# Refining a minibinder against 3-dehydroquinate dehydratase

The target is 3-dehydroquinate dehydratase from Rhodopseudomonas palustris: MPKTIYVLNGPNLNLLGTREPDVYGHATLADVERLCAETASGYGLAVDCRQSNHEGDLIDFIHDARATGAIGIVINPGGYTHTSIALHDALAAVQIPAVEVHVSNIHARESFRQHSFTAKAAFASLCGFGIDGYRLAISGLAAKLGITAKA

The starting binder has 89 residues: GFDVSRYDEVNVILYEMEDGRYGIAIEFVRKSSGARVRRPVEVYDSDEEALRAVRKALKANPAYAEKLRSVRVIREDGSEVEYDPDLFR

Structure prediction before any mutation:
């Protein structure tokens, strides 16, 4: 079975493409999942895509990543980015290479969005590329792990 | 493996890829929280290969087939086509 990257999406990402298109664009969560699968396939990898609005579910997903031997995590924590020590601690505890991703440029928004707890447990954080940020995050994970694209 | 007892519904998702390939996932939903898991999302060269992989997975995992509620194709444009799940039991 191919090695797997977990792609975790937090609160309200299930509404991607239907609300605040001036901020998040028109792409949907299914478009994100398609993009992640296509990108990972180019490296001979698979993705496990999960979403919940509940902090406890996201923590459990992080634990499942370790229990199933995931090689990397791409996480968009939604609003929990700015508030969740619990997600930070979960990411730190499992010691799986993680990239934090945001669709919008969070540094160009309200001041309360400019601090991230979860970024401190990730080896990289990126924002402002729309959903293409997920592709960049997977490519960054592959580079971190020394995995090259298939011919 | 994956503990399906934590989830209430199983769905099959096929993603129509931009390059003419097909992604597949088995989706697990916990109704109490709305938690959604799509795993593994794997890419196949044709819809025939993707559907064969789905049938193999359901046959190997009777608990998934028992909870199966839908089979859907998500097209490139975001539109969805639903198939009769009984064709996959």
């Amino acid at each position: 079975m191919p090695k797997t990257i977990y792609v975790l999406n937090g609160p309200n990402l299930n509404l991607l493409g239907t609300r605040e298109p001036d901020v998040y664009g028109h792409a949907t969560l299914a478009d994100v999942e398609r993009l992640c699968a296509e990108t990972a396939s180019g490296y001979g990898l698979a993705v496990d895509c999960r979403q919940s609005n509940h902090e406890g579910d996201l923590i459990d997903f992080i634990h499942d990543a370790r229990a199933t031997g995931a090689i990397g995590i791409v996480i968009n924590p939604g609003g929990y980015t700015h508030t969740s020590i619990a997600l930070h601690d979960a990411l730190a505890a499992v010691q799986i290479p993680a990239v934090e991703v945001h669709v919008s440029n969070i540094h160009a928004r309200e001041s309360f969005r400019q601090h991230s707890f979860t970024a401190k447990a990730a080896f990289a954080s990126l924002c402002g590329f729309g959903i293409d940020g997920y592709r960049l995050a997977i490519s960054g994970l592959a580079a971190k792990l020394g995995i090259t694209a298939k011919a | 493996g994956f503990d399906v007892s934590r989830y209430d519904e199983v769905n099959v998702i096929l993603y129509e890829m931009e390059d003419g390939r097909y992604g597949i996932a088995i989706e697990f939903v916990r109704k109490s929280s709305g938690a959604r898991v799509r795993r593994p999302v794997e890419v196949y060269d044709s819809d025939e290969e993707a559907l064969r992989a789905v049938r193999k997975a359901l046959k190997a995992n009777p608990a998934y087939a028992e909870k199966l509620r839908s089979v859907r194709v998500i097209r490139e444009d975001g539109s969805e086509v639903e198939y009769d799940p009984d064709l996959f039991r």

The binder's third strand pairs with a target strand running from V47 to S52. On one side lies a target helix bearing A30, E33, R34, A37 and E38; on the other are target H54, in a loop, and a helix bearing target D57, F61 and D64. Below, residues belong to the binder unless marked as the target's.

All structures and outcomes here are computed predictions, not laboratory measurements. Each step modifies the current lead, the best design so far.

## Step 1: R21E and R39V

R21, on strand 2, hydrogen-bonds to target S41. R39, on strand 3, forms a salt bridge with target D48 but lies near target R50, also positive. The predicted interface is far worse than the starting design's. No reliable binding pose emerges. Removing two positive charges and adding a negative one may suit this acidic site poorly.

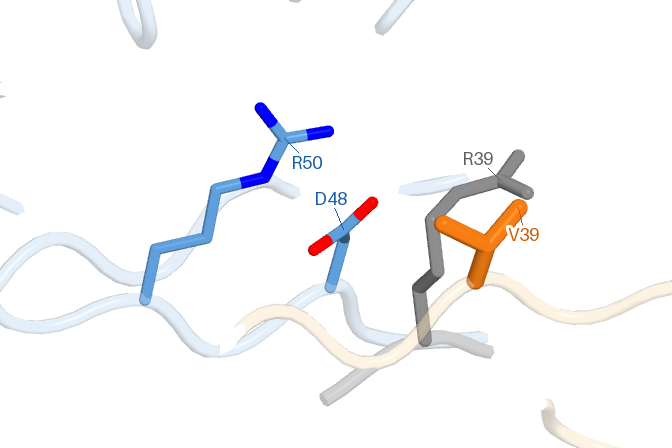
R39V beside target D48 and R50, with the old side chain gray, the new one orange and target residues blue. Each close-up shows one of several predicted models, with close polar atoms joined by dashes; the text goes by what most predictions agree on, which may be fewer bonds.

## Step 2: M17F, S33T and A57H

M17, on strand 1, rests against target R34 and E38. Loop residue S33 hydrogen-bonds to target H54 and D57, while A57, in helix 1, makes no lasting contact. Predicted affinity goes up, and this variant becomes the current lead.

F17 lies against target A37 and E38, T33 keeps the serine's bonds, and H57 stays off the interface. The aromatic ring may cover the target helix better, but no replacement can be credited alone.

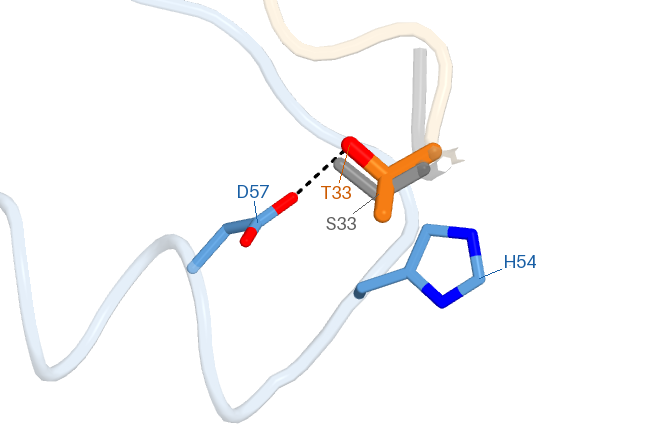
S33T with target H54 and D57.

## Step 3: I26M, R38K and E76A

I26, on strand 2, has no stable target contact. R38, on strand 3, pairs with the backbone of target C49 and forms a salt bridge with target E33. Loop residue E76 has a backbone hydrogen bond to target R34. Affinity is expected to fall sharply. Those contacts survive, but R36 loses its salt bridge to target E33, so the cost may be indirect.

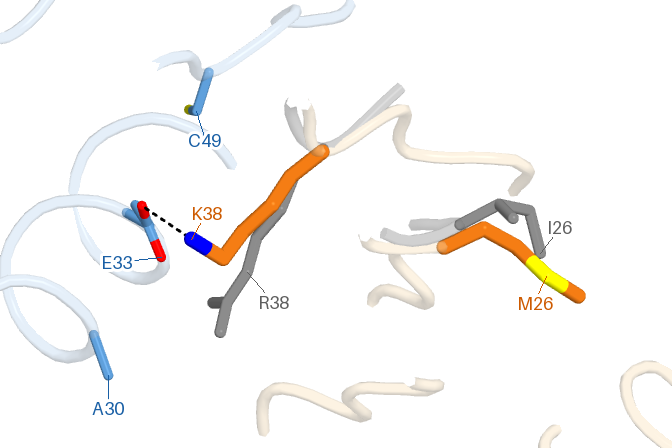
R38K and I26M with target A30, E33 and C49.

## Step 4: F17K, R21D and R75G

F17 covers target A37 and E38, R21 bonds to target S41, and R75, on strand 5, grazes target R34. The computed verdict is greatly reduced binding. The variant cannot be placed with confidence. Losing the ring, reversing a charge and loosening a strand with glycine could each contribute.

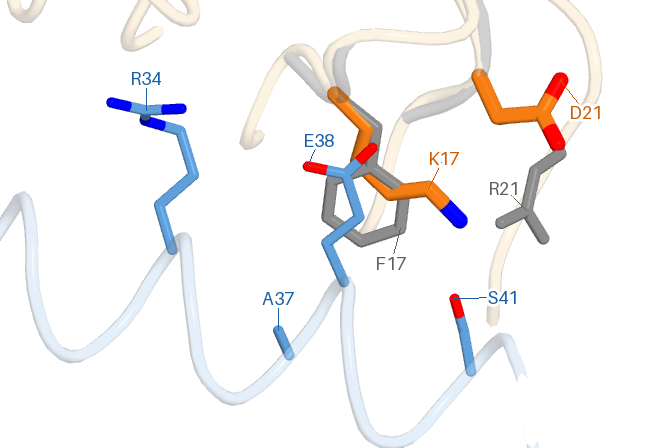
F17K and R21D laid onto the current lead's pose, with target R34, A37, E38 and S41.

## Step 5: V37D, I74V and R75E

V37, on strand 3, sits against target R50 and F61. On strand 5, I74 meets target A30 and R75 brushes target R34. The prediction flags a loss of affinity. D37 keeps only target F61, the other two positions retain their contacts, and R36 loses its bridge to target E33. A carboxylate is probably costly beside an aromatic ring that shields it from water.

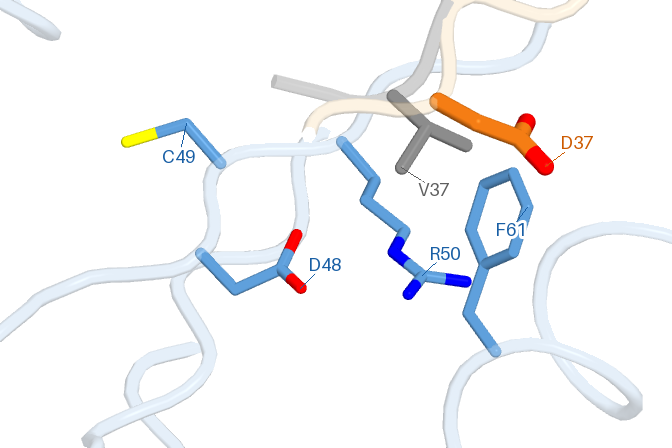
V37D with target D48, C49, R50 and F61.

## Step 6: R21M and V37I

R21 hydrogen-bonds to target S41, and V37 touches target R50 and F61. With these replacements, the binder is predicted to hold the target far less firmly. I37 keeps both partners and E18 settles against target E38, but M21 makes no lasting contact. Losing arginine's charge and hydrogen bond is a plausible cause, though isoleucine's bulk may also matter.

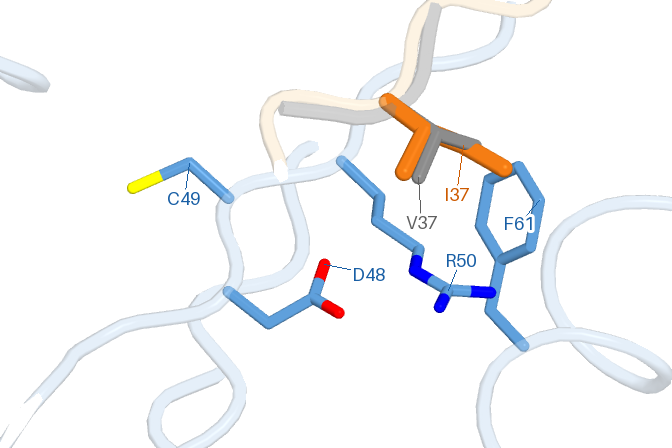
V37I with target D48, C49, R50 and F61.

## Step 7: R21D and V37I

The same residues change: R21, the partner of target S41, and V37, beside target R50 and F61. The modelled interface is far worse than the current lead's. Again I37 keeps its contacts while position 21 disengages. Neither a neutral nor an acidic residue appears to stand in for arginine, although the shared V37I clouds that inference.

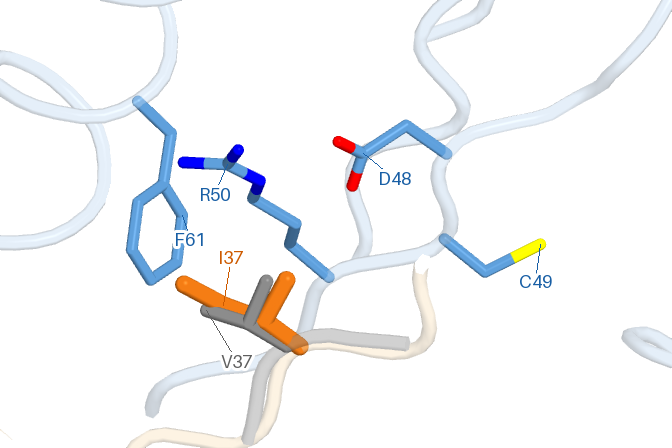
V37I in this variant, among target D48, C49, R50 and F61.

## Step 8: R21H, A35N and E76Q

R21 bonds to target S41 and E76 to target R34. A35, on strand 3, lightly touches target Q51, S52, D57 and F61. Predicted affinity drops steeply. No dependable pose remains to explain why; histidine may lack the reach, or asparagine may crowd the space around alanine.

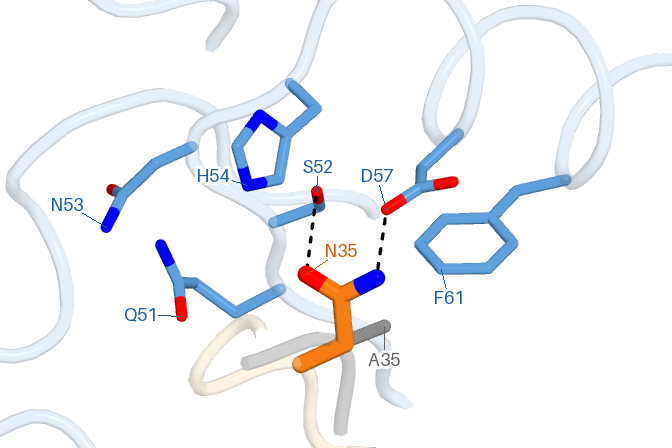
A35N with target Q51, S52, N53, H54, D57 and F61.

## Step 9: E18R, A35L and R36I

Loop residue E18 has a backbone hydrogen bond to target E38, and A35 skims the surface around target D57. R36, on strand 3, pairs with target Q51 and bridges to target E33. Affinity is expected to decrease greatly.

R18 keeps its bond and leans on target E38, while L35 meets target F61. I36 preserves the backbone pairing but cannot form the salt bridge, and T33 loses its bond to target D57. The added packing seems not to repay these polar losses.

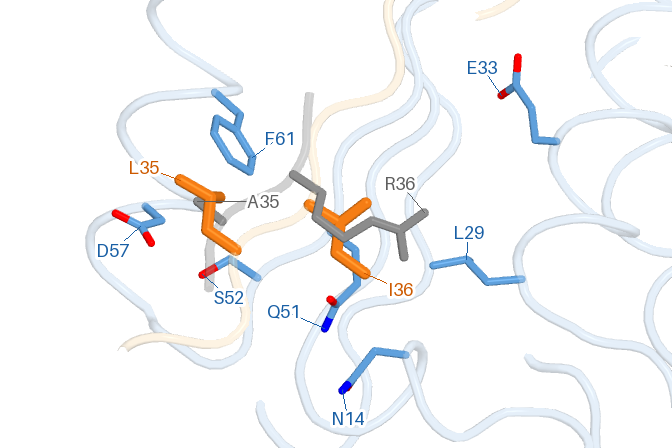
R36I and A35L with target residues including L29, E33, Q51, D57 and F61.

## Step 10: R30S and R39N

R30, on strand 2, forms a salt bridge with target D57, and R39 sits near target R50. The predicted verdict is reduced binding. S30 loses contact, N39 only grazes target V47 and D48, and P40 picks up target T4. Losing the bridge probably outweighs any relief from charge repulsion.

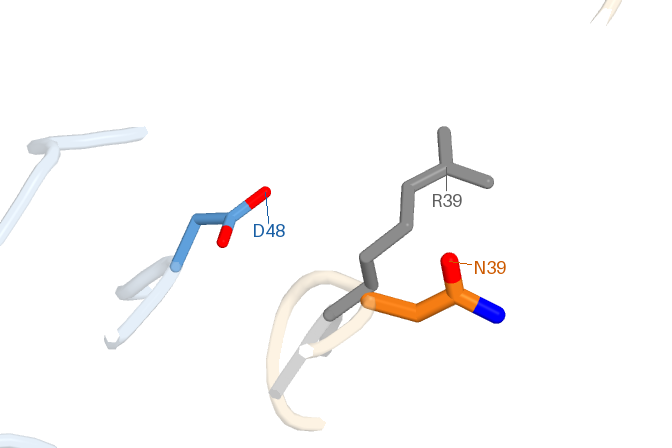
R39N beside target D48.

## Step 11: F17K and I74V

F17 lies on target A37 and E38, and I74 on target A30. The calculation flags a large affinity loss. It yields no trustworthy pose. Since I74V was compatible with a pose in step 5, suspicion falls on lysine, a poor substitute for a broad nonpolar ring.

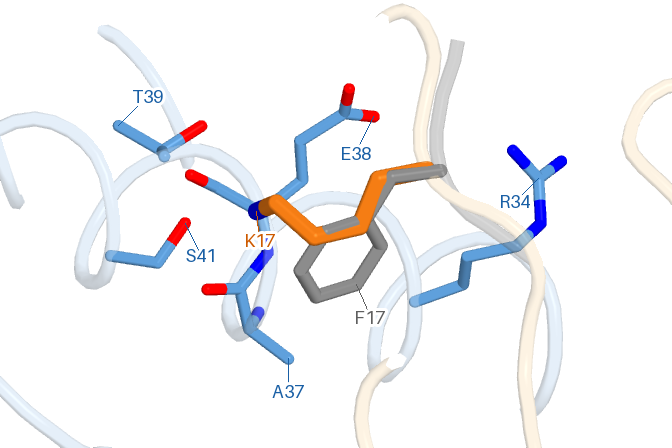
F17K laid onto the current lead's pose, with target R34, A37, E38, T39 and S41.

## Step 12: R30Q, R39K and E76A

R30 bridges to target D57, R39 neighbors target R50, and E76 bonds to target R34. The modelled binder holds the target much less firmly. K39 gains a salt bridge with target D48, but Q30 and A76 hardly reach their partners, and Y15's packing and R36's bridge with target E33 both disappear. One new ion pair apparently cannot offset these losses.

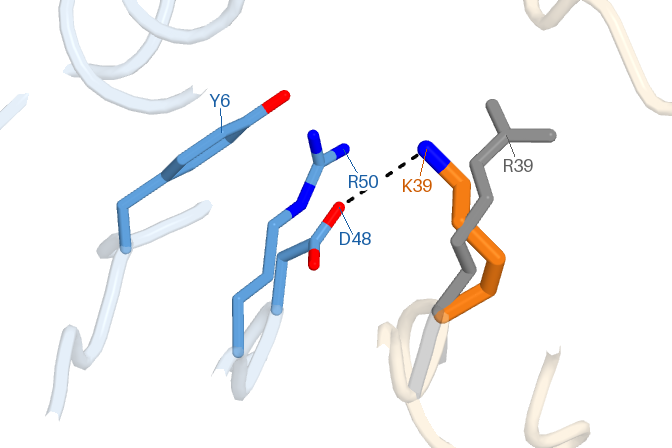
R39K with target Y6, D48 and R50.

## Step 13: E18K and R30Q

E18 has its backbone bond to target E38, and R30 its bridge to target D57. The predicted interface is far poorer than the current lead's. K18 adds packing against target E38 and R6 bridges to target D57, which Q30 now only brushes. R36 again loses its bridge to target E33. Where the salt bridges sit may matter more than overall positive charge.

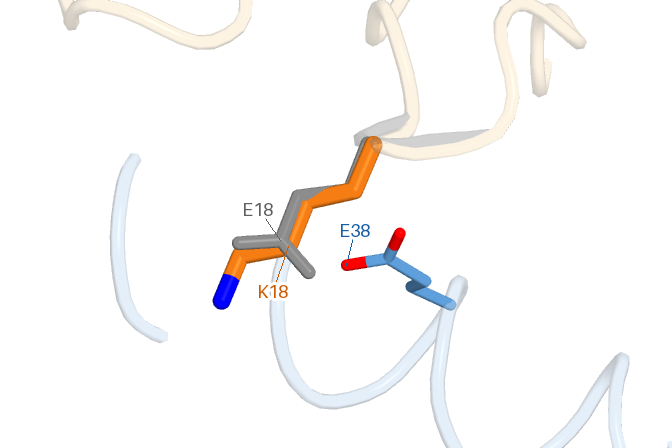
E18K beside target E38.

## Step 14: Y15S, F17R and G78Y

On strand 1, Y15 rests on target E33 and R34, and F17 on target A37 and E38. G78, on strand 6, just reaches target D31. Predicted affinity goes far down. No pose is convincing, perhaps because both rings facing the target helix are gone, though bulk at position 78 could also interfere.

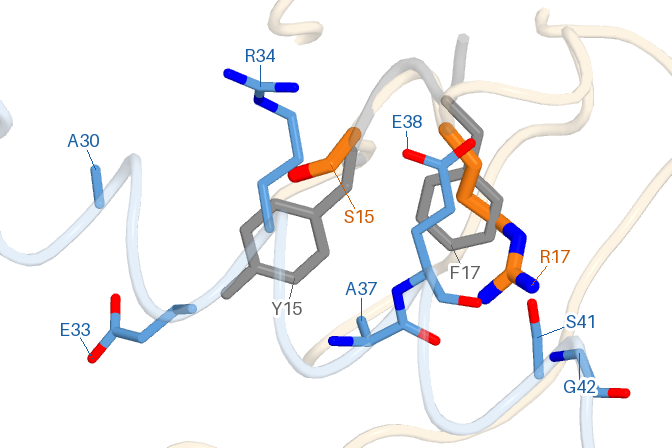
Y15S and F17R laid onto the current lead's pose, with target residues including E33, R34, A37 and E38.

## Step 15: Y15R, T33N and E76D

Y15 contacts target E33 and R34, T33 bonds to target H54 and D57, and E76 bonds to target R34. A large decrease in affinity is expected. Without a reliable pose the cause is uncertain, but arginine at position 15 would put positive charge beside target R34.

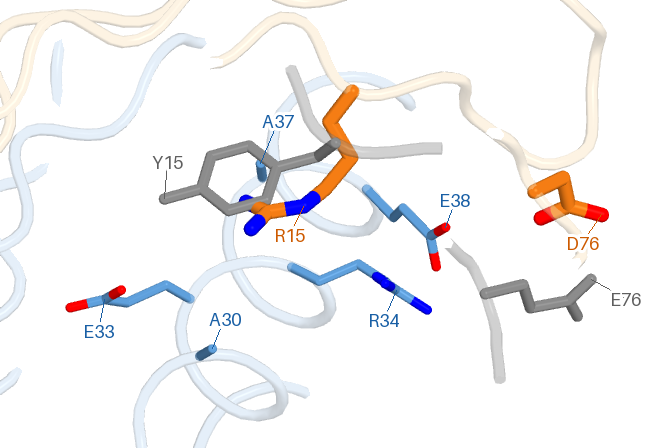
Y15R and E76D with target A30, E33, R34, A37 and E38.

## Step 16: Y22K and E76A

Y22, on strand 2, has no lasting target contact, while E76 has its backbone bond to target R34. The computed verdict is improved binding, and this variant becomes the current lead.

K22 stays off the interface, A76 only grazes target D31 and R34, and R21 now rests against target E38. Changing its neighbor may reposition R21, but the contacts do not clearly explain the gain. E76A also appears in steps 3 and 12, so its companions evidently matter.

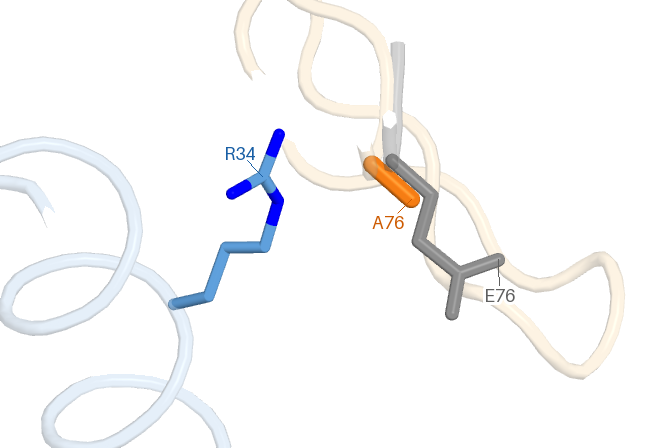
E76A beside target R34, with the previous binder laid onto the new pose.

## Step 17: E18K and R38K

E18 now has no stable contact, while R38 bridges to target E33 and pairs with target C49. The prediction flags a large loss of affinity. K18 brushes target E38, K38 keeps the arginine's contacts, and R21 regains target S41. However, Y15 loses its hold on target A30 and E33. As in step 3, R38K accompanies a neighbor's loss at target E33, suggesting that arginine helps organize this cluster.

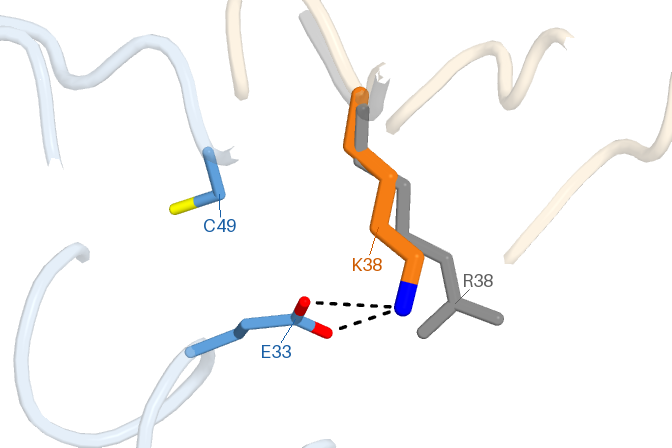
R38K with target E33 and C49.

## The final design

The best design comes from step 16 and carries M17F, Y22K, S33T, A57H and E76A. Its predicted binding is far better than the starting design's, and its interface is modelled with confidence.

Its sequence is: GFDVSRYDEVNVILYEFEDGRKGIAIEFVRKSTGARVRRPVEVYDSDEEALRAVRKHLKANPAYAEKLRSVRVIRADGSEVEYDPDLFR

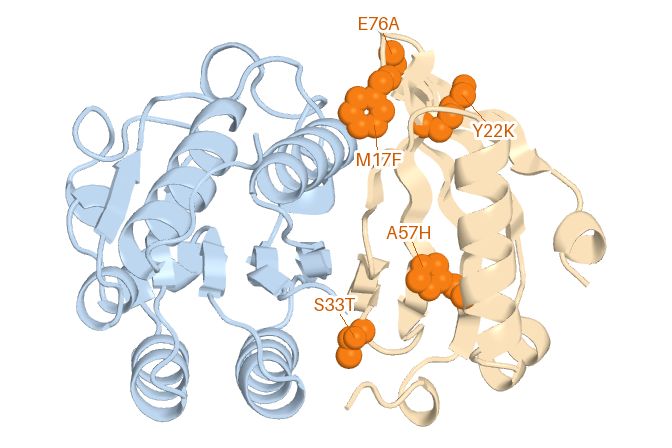
The final complex, with the target pale blue, the binder pale orange and side chains that differ from the start as orange spheres.

## What this target wants from a binder

The predictions favor a paired strand at the center, with R36, R38 and V41 bonding to the backbone of target Q51, C49 and V47. Around it they favor arginines that reach acidic partners: R36 and R38 to target E33, R30 to target D57, and R21 to target E38. R39 and R6 add bridges to target D48 and D64.

They also favor aromatic rings at positions 15 and 17 against the target helix, a hydroxyl side chain at 33 for target D57, and small nonpolar residues at 35 and 37 near target F61.

They disfavor designs that trade those rings for charged or small polar residues, put an acid at 21 or 37, or shorten the bridging arginines at 21, 30, 36 and 38. Because every step combines replacements, these preferences remain inferences. Check the neighbors of any replacement too, since weaker predicted binding often accompanies lost contacts at target E33.